# A nanobody against a putative pterin-4-alpha-carbinolamine dehydratase

The target was a putative pterin-4-alpha-carbinolamine dehydratase from Micromonosporaceae.

Target sequence: MRALFGGRAKLDYLSDALTLLNGWTREGEQIRRTLVIDDTQHAALTERVKVVADALHLRPEISRRADHTQICVGHDSTPLTEGEVLLAARIEDAYRAVAEPGDGRPN

Starting nanobody, numbered sequentially rather than by an antibody scheme: QWQLVESGGGLVQAGGSLRLSCTASGFSVSTANVGWYRQTAGNEREWVAFILPSGLPIYADSVKGRFTISRDNAKNTVYLQMNSLKPEDTAVYYCAAKLPGMGGPSWGQGTPVTVSS

In silico complex, binder last:
Amino acid sequence: MRALFGGRAKLDYLSDALTLLNGWTREGEQIRRTLVIDDTQHAALTERVKVVADALHLRPEISRRADHTQICVGHDSTPLTEGEVLLAARIEDAYRAVAEPGDGRPN
Amino acid sequence: QWQLVESGGGLVQAGGSLRLSCTASGFSVSTANVGWYRQTAGNEREWVAFILPSGLPIYADSVKGRFTISRDNAKNTVYLQMNSLKPEDTAVYYCAAKLPGMGGPSWGQGTPVTVSS
């Protein structure tokens, strides 16, 4: 069966909403955000993401390689919903809070 | 041809309210992700709120509880009701829309908002 269930608006709009958040990509039923941040910012971000994800009953995966932090939401066994988009927005809020002056930046 | 036109910006005292409008032409706002961003001098444009085609509103924490995004399909317009304004809300506010299956987002030209203390 083709991807023309009376239009692609529902699938496309979730991916497109992530484009408006900037920096999120979709691969299948997972969405990913990759950030270049230092170890202090990574630790602070991880704490904040855990809190917001718990409130939404979602389980993001957070990994660290060199100066890159990667956050993945969703898994291939379940379709993406607006809940994952909401979590991505909350993660952007958490990132902004960590990247603002005074959150581990020297002055 | 599609366009987004913002209006409703201006000067307001802290604690005051403004309503921004973003009127679309060339497409229906009901089929798009429509959002509001803001930019202060010397800073990157930051996300404020957006509304999904389903009608689900999503807000940045800095504005949640104070700002409300809404959509009027008959007028093809998205609104940002800004209440309890603070001086840090001072910025140029931009409307942006992303249609399913299209390339990058479309932007309006911006409407300035100044909140005096």
């Amino acid at each position: 069966m083709r991807a023309l269930f009376g239009g692609r608006a529902k699938l496309d709009y979730l991916s497109d909403a992530l484009t408006l958040l900037n920096g999120w990509t979709r691969e299948g039923e997972q969405i990913r955000r990759t950030l270049v941040i230092d170890d202090t910012q990574h630790a602070a971000l991880t704490e904040r993401v855990k809190v917001v994800a718990d409130a939404l009953h979602l389980r993001p995966e957070i990994s660290r390689r060199a100066d890159h932090t990667q956050i993945c939401v969703g898994h291939d066994s379940t379709p993406l919903t607006e809940g994952e988009v909401l979590l991505a927005a909350r993660i952007e809020d958490a990132y902004r809070a960590v990247a603002e002056p005074g959150d581990g930046r020297p002055n | 041809q599609w366009q987004l036109v913002e209006s409703g910006g201006g000067l307001v005292q802290a604690g005051g309210s403004l309503r921004l409008s973003c009127t679309a032409s060339g497409f229906s706002v009901s089929t798009a992700n429509v959002g509001w961003y803001r930019q202060t001098a010397g800073n990157e444009r930051e996300w404020v709120a957006f509304i999904l085609p389903s009608g689900l509103p999503i807000y940045a924490d800095s504005v949640k509880g104070r700002f409300t995004i809404s959509r009027d399909n008959a007028k093809n317009t998205v609104y940002l009701q800004m209440n309890s304004l603070k001086p840090e809300d001072t910025a140029v506010y931009y409307c942006a829309a992303k249609l399913p299956g299209m390339g990058g987002p479309s932007w309006g030209q911006g409407t300035p908002v100044t909140v005096s203390s």

Nothing here was measured: every structure and every effect on binding was a computational prediction.

## CDR2 and its neighbours

Ser54 to Asn with Ile58 to Val, both in the binder's CDR2, was worth a look, because it left predicted binding about where it was. Asn54 kept serine's hydrogen bond to the target's Glu82 and added some packing there, while the smaller Val58 still reached the target's Leu86. Each replacement apparently did its predecessor's job, and the starting design remained the running best.

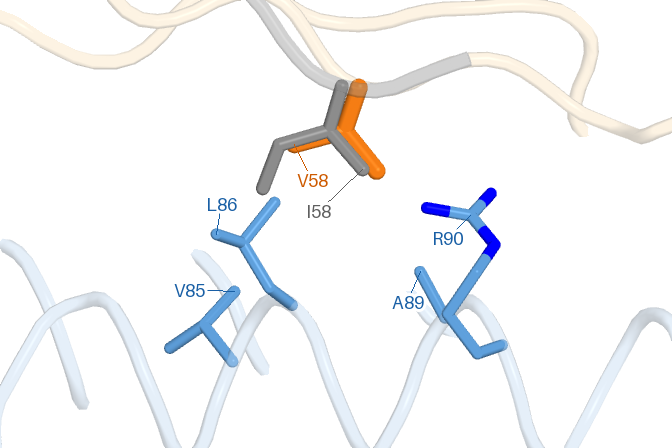
Ile58 to Val near the target's Val85, Leu86, Ala89 and Arg90, with the old side chain gray, the new one orange and target residues blue. Only one of the repeated predictions is pictured each time, with dashes for its possible hydrogen bonds; the discussion ignores those that don't recur across predictions.

Introduce Leu52 to Arg in CDR2 with Lys98 to Asn in CDR3, and what you got was a decline in predicted binding. Leu52 had rested against the target's Tyr13 and Glu82. Lys98 had lain along the target's Asp16, Thr19 and Leu20, forming a salt bridge with the aspartate. The variant could not be placed reliably, so losing that charge pair was only one possible cause.

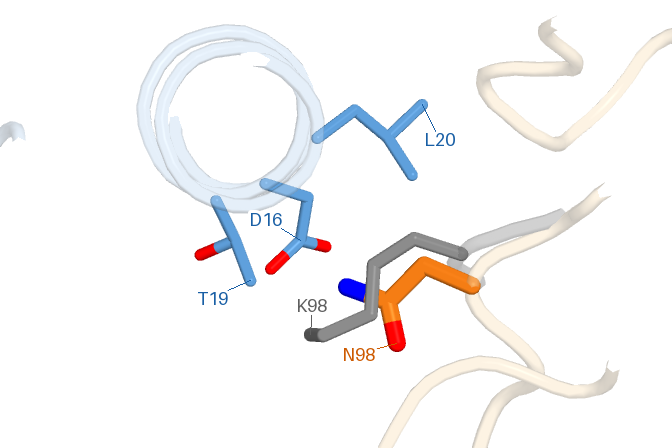
Lys98 to Asn, overlaid on the earlier pose, beside the target's Asp16, Thr19 and Leu20.

Next came Phe50 to Gln in CDR2, which outperformed the running best in the prediction. The ring had touched the target's Leu21 and Val85; glutamine instead leaned on Leu20 and hydrogen-bonded to the backbone of Ala17. A flexible amide with a backbone partner seemed to suit this helical surface better than a hydrophobic ring. Gln50 was carried forward.

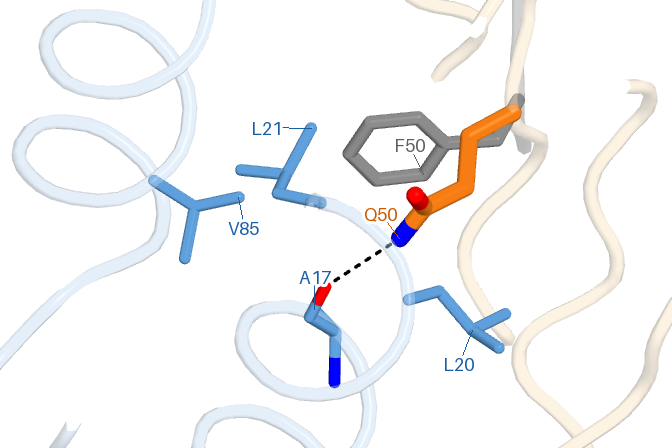
Phe50 to Gln among the target's Ala17, Leu20, Leu21 and Val85.

## Along the target's helix from Tyr13 to Leu20

According to the prediction, Asn33 to Asp in CDR1 made the binder far worse at holding the target. Asn33 had hydrogen-bonded to the backbone of the target's Tyr13 and nestled against Asp16, Ala17 and Leu20. No trustworthy complex emerged, but chemistry suggested a reason: aspartate kept the shape while giving up a hydrogen-bond donor and bringing negative charge near Asp16.

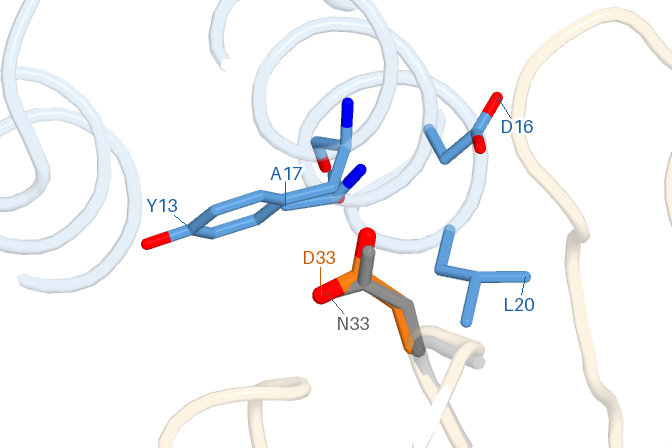
Asn33 to Asp, overlaid on the earlier pose, with the target's Tyr13, Asp16, Ala17 and Leu20.

With Pro53 to Ile in CDR2, modelled binding worsened. Both residues met the target's Tyr13. Elsewhere, the binder's Gln50 gained packing against Ala17 and its Ser54 against Tyr13, while its Asn33 lost touch with Asp16. These small shifts did not clearly explain the decline.

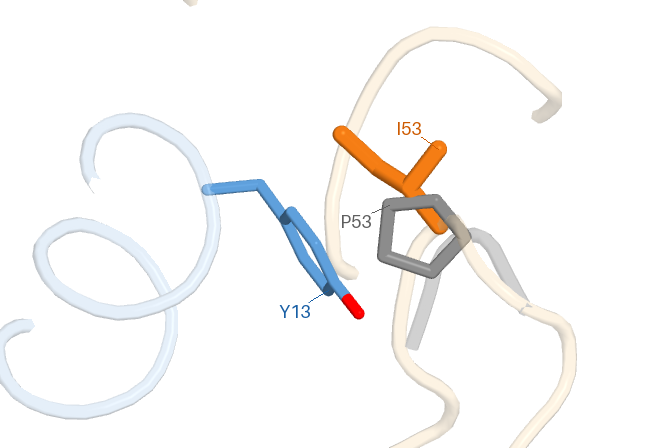
Pro53 to Ile beside the target's Tyr13.

Lys98 to Asn with Leu99 to Phe, both in CDR3, gave a large predicted regression from the running best. Leu99 had only grazed the target's Asp16, whereas Lys98 had supplied a salt bridge that short, neutral asparagine could not make. That made the lysine a natural suspect, although the variant's placement was uncertain and phenylalanine may have contributed.

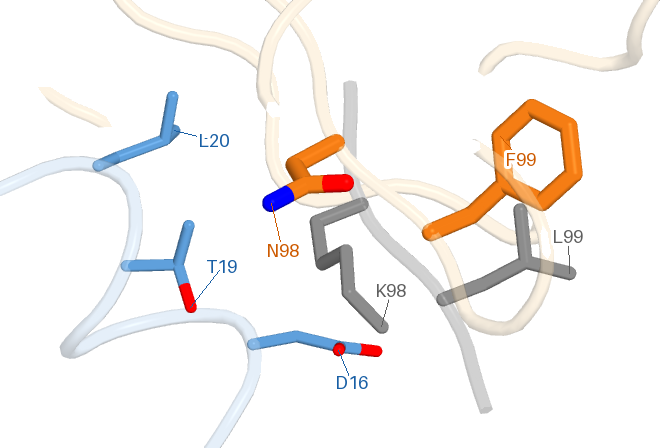
Lys98 to Asn and Leu99 to Phe near the target's Asp16, Thr19 and Leu20.

Gln50 to Phe with Gly104 to Thr deserved a look, because it impaired predicted binding. The restored ring returned to the target's Leu21 and Val85 and gave up the hydrogen bond to Ala17. Position 104, in the binder's CDR3, made no lasting target contact either way. The result agreed with the earlier preference for glutamine, though an effect of threonine on the loop remained possible.

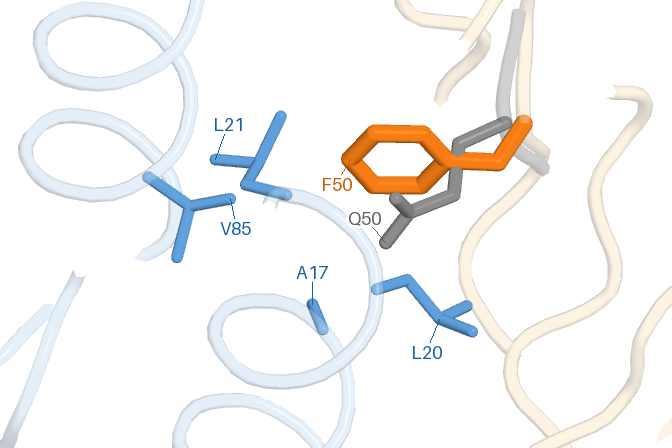
Gln50 to Phe among the target's Ala17, Leu20, Leu21 and Val85.

Introducing Ser28 to Thr in CDR1 with Pro53 to Val brought an improvement in predicted binding. Neither residue at position 28 engaged the target consistently, and Val53, like proline, sat against the target's Tyr13. Curiously, the surrounding contacts shifted just as they had with isoleucine, so they could not explain the opposite outcome. Neither mutation could take sole credit, and both joined Gln50 in the running best.

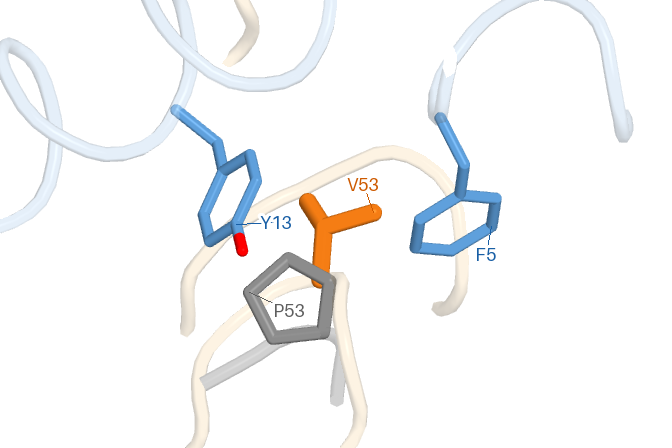
Pro53 to Val near the target's Phe5 and Tyr13.

The variant with Ser54 to Thr and Ala96 to Gly was predicted to underperform the running best. Thr54 kept the contact with the target's Tyr13 and the hydrogen bond to Glu82, adding packing against the latter. In CDR3, Gly96 lost alanine's faint touch on the target's Leu20. Glycine may have loosened the base of the loop, but the contacts offered little explanation.

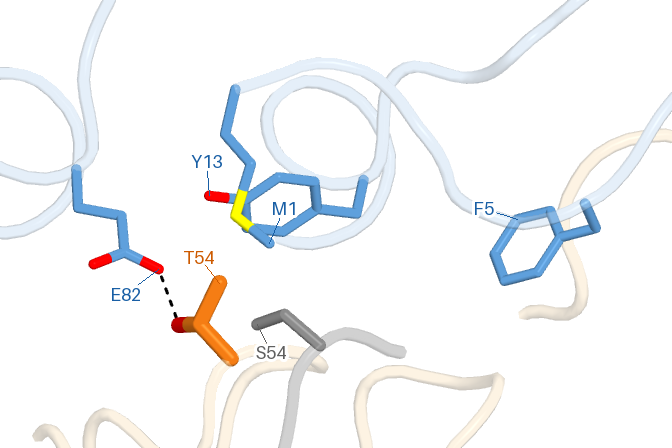
Ser54 to Thr with the target's Met1, Phe5, Tyr13 and Glu82.

## Between the target's helices

By the prediction, Asn33 to Tyr with Leu52 to Ile left the binder much less able to hold the target. Asn33 had bonded to the backbone of the target's Tyr13, and Leu52 had spanned Tyr13, Ala17 and Glu82. The variant found no dependable position. A bulky ring replacing the small amide, or a differently branched side chain at 52, could have spoiled a close fit.

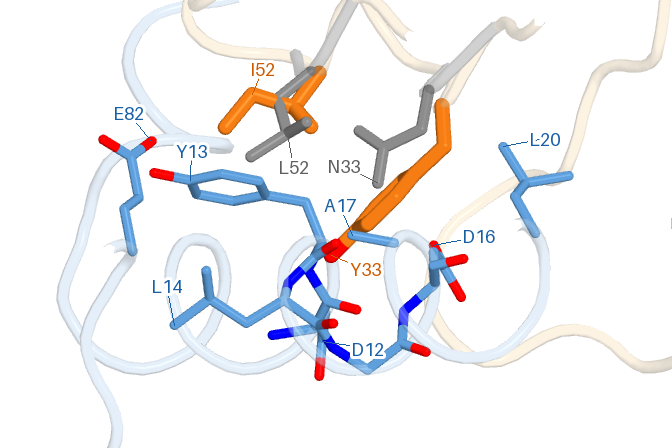
Asn33 to Tyr and Leu52 to Ile, overlaid on the earlier pose, near target residues including Tyr13, Asp16, Ala17 and Glu82.

As for Val53 to Leu with Ser54 to Trp, computed binding worsened sharply. Both original residues had touched the target's Tyr13, and serine had hydrogen-bonded to Glu82. The new contacts could not be established, but enlarging both neighbours plausibly crowded this part of CDR2, besides removing the hydroxyl.

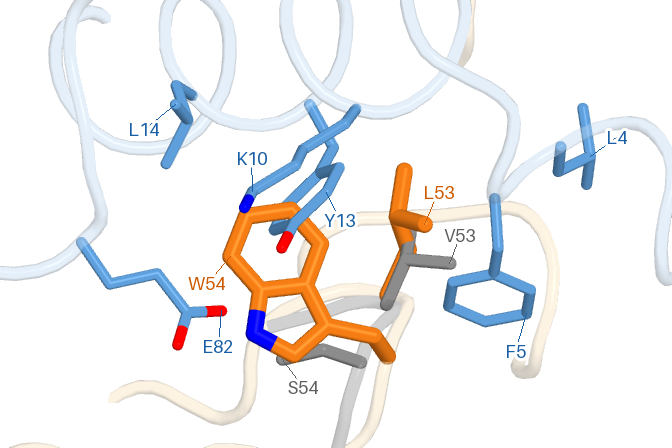
Val53 to Leu and Ser54 to Trp, overlaid on the earlier pose, near target residues including Phe5, Tyr13 and Glu82.

Gln50 to Phe with Lys98 to Tyr marked a steep predicted drop from the running best. The pair removed both the amide that bonded to the target's Ala17 and the positive charge that paired with Asp16. With no reliable arrangement to inspect, the loss of these polar anchors was a reasonable inference, but their shares could not be separated.

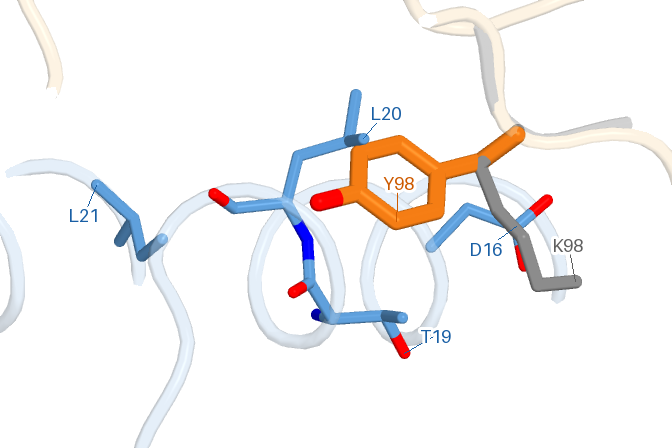
Lys98 to Tyr, overlaid on the earlier pose, beside the target's Asp16, Thr19, Leu20 and Leu21.

Ile58 to Trp with Ala96 to Gln merited attention, because it severely impaired modelled binding. Ile58 had rested on the target's Leu86, and Ala96 had just brushed Leu20. Either larger replacement might have lacked room, although the complex was too uncertain to show it.

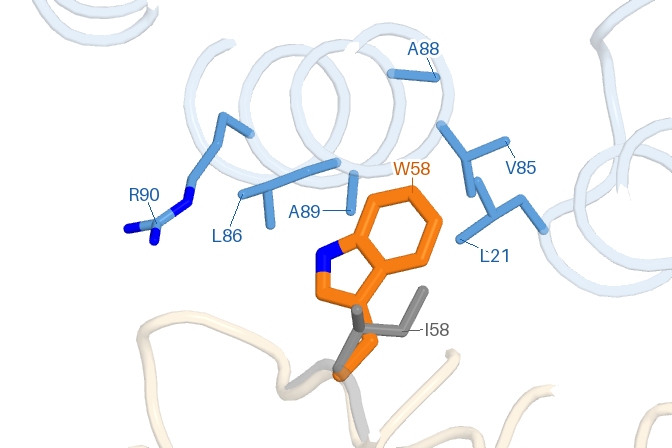
Ile58 to Trp, overlaid on the earlier pose, near target residues including Val85, Leu86, Ala89 and Arg90.

## CDR3 and CDR2 around the target's Asp16 and Ala17

Put in Leu99 to Gln and Pro100 to Ser, both in CDR3, and what you got was better predicted binding. Gln99, like leucine, only skimmed the target's Asp16. Pro100 had lightly touched Asp12 and Asp16, but Ser100 hydrogen-bonded to Asp16 through its own backbone. Proline lacks a backbone NH, so supplying that donor was an attractive explanation, though neither mutation was tested alone. Both were carried forward.

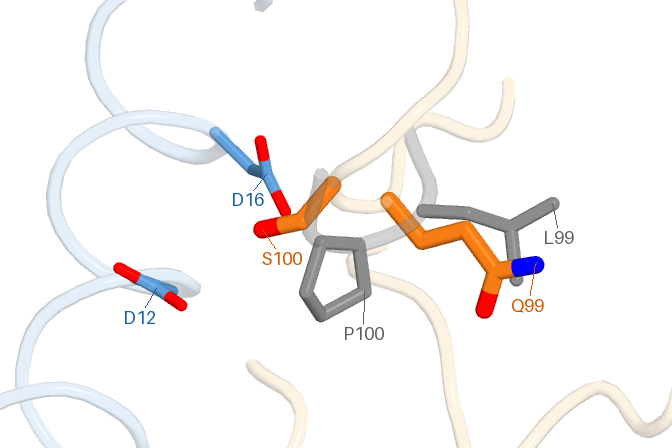
Leu99 to Gln and Pro100 to Ser beside the target's Asp12 and Asp16.

Set against the running best, Leu52 to Phe with Ser54 to Leu fell far short in the prediction. Phe52 kept the target's Tyr13, Ala17 and Glu82 and also reached Val85, while the binder's Asn33 regained contact with Asp16. Leu54 still touched Tyr13 but lost the hydrogen bond to Glu82. Leaving that carboxylate without its hydroxyl partner may have outweighed the added packing.

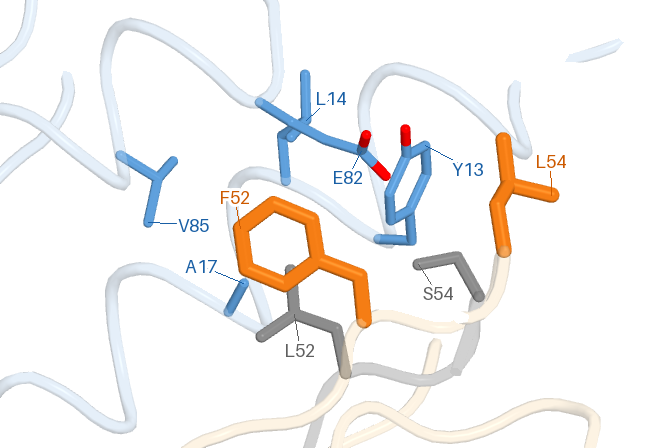
Leu52 to Phe and Ser54 to Leu with the target's Tyr13, Leu14, Ala17, Glu82 and Val85.

According to the prediction, Gln50 to Tyr greatly weakened the binder's hold. Tyrosine still hydrogen-bonded to the backbone of the target's Ala17 and lay against Leu20 and Leu21. However, the binder's Tyr37 lost its packing against Leu20, and its Leu52 lost Ala17. The larger ring apparently preserved the bond at its neighbours' expense.

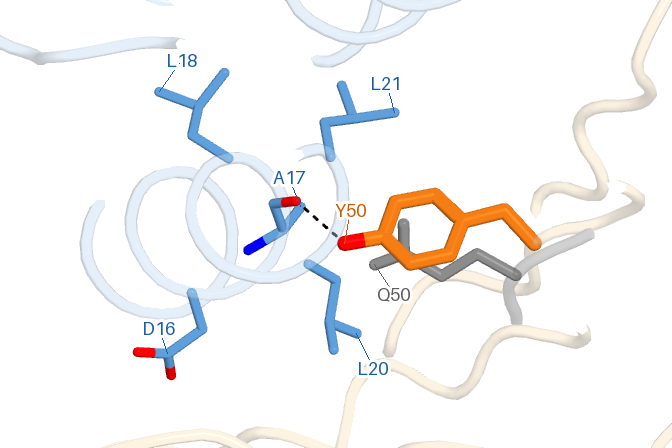
Gln50 to Tyr near target residues including Ala17, Leu20 and Leu21.

## The interface as a whole

The best design carried Ser28 to Thr, Phe50 to Gln, Pro53 to Val, Leu99 to Gln and Pro100 to Ser. Its predicted binding was far better than the starting design's, with moderate confidence in the modelled interface.

Final sequence: QWQLVESGGGLVQAGGSLRLSCTASGFTVSTANVGWYRQTAGNEREWVAQILVSGLPIYADSVKGRFTISRDNAKNTVYLQMNSLKPEDTAVYYCAAKQSGMGGPSWGQGTPVTVSS

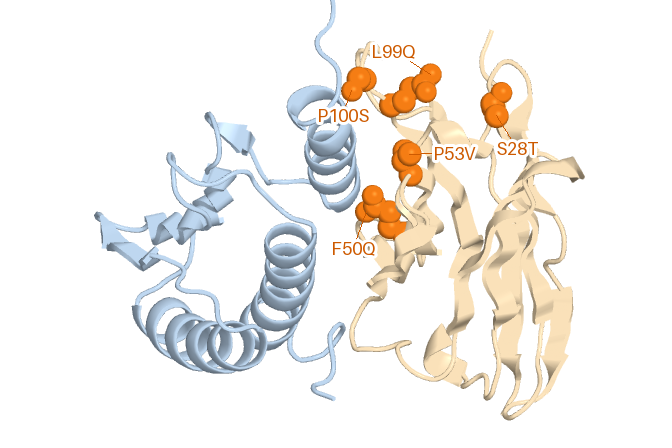
The final complex, with the target pale blue, the binder pale orange and side chains that differ from the start as orange spheres.

So what did this target want? Along its Tyr13 to Leu20 helix, the predictions favored well-placed polar groups on the binder: amides at 33 and 50 to meet the backbone, and probably lysine at 98 and a free backbone NH at 100 to meet Asp16. Toward the target's Tyr13 and Glu82, they favored the modestly sized Leu52, Val53 and hydrogen-bonding Ser54, though that evidence came mostly from paired mutations.

The binder's Tyr37, Trp47, Leu56 and Pro105 supplied further packing, and its Glu46, Tyr59 and Asp61 made polar links to the target's Arg96, Arg90 and Asp93 respectively. None of these was varied.

The predictions argued against a negative charge at 33 and aromatic rings at 50 and, less directly, against losing Lys98 or putting bulky hydrophobic residues at 54. Overall, they favored keeping polar partners satisfied within a close fit over adding bulk.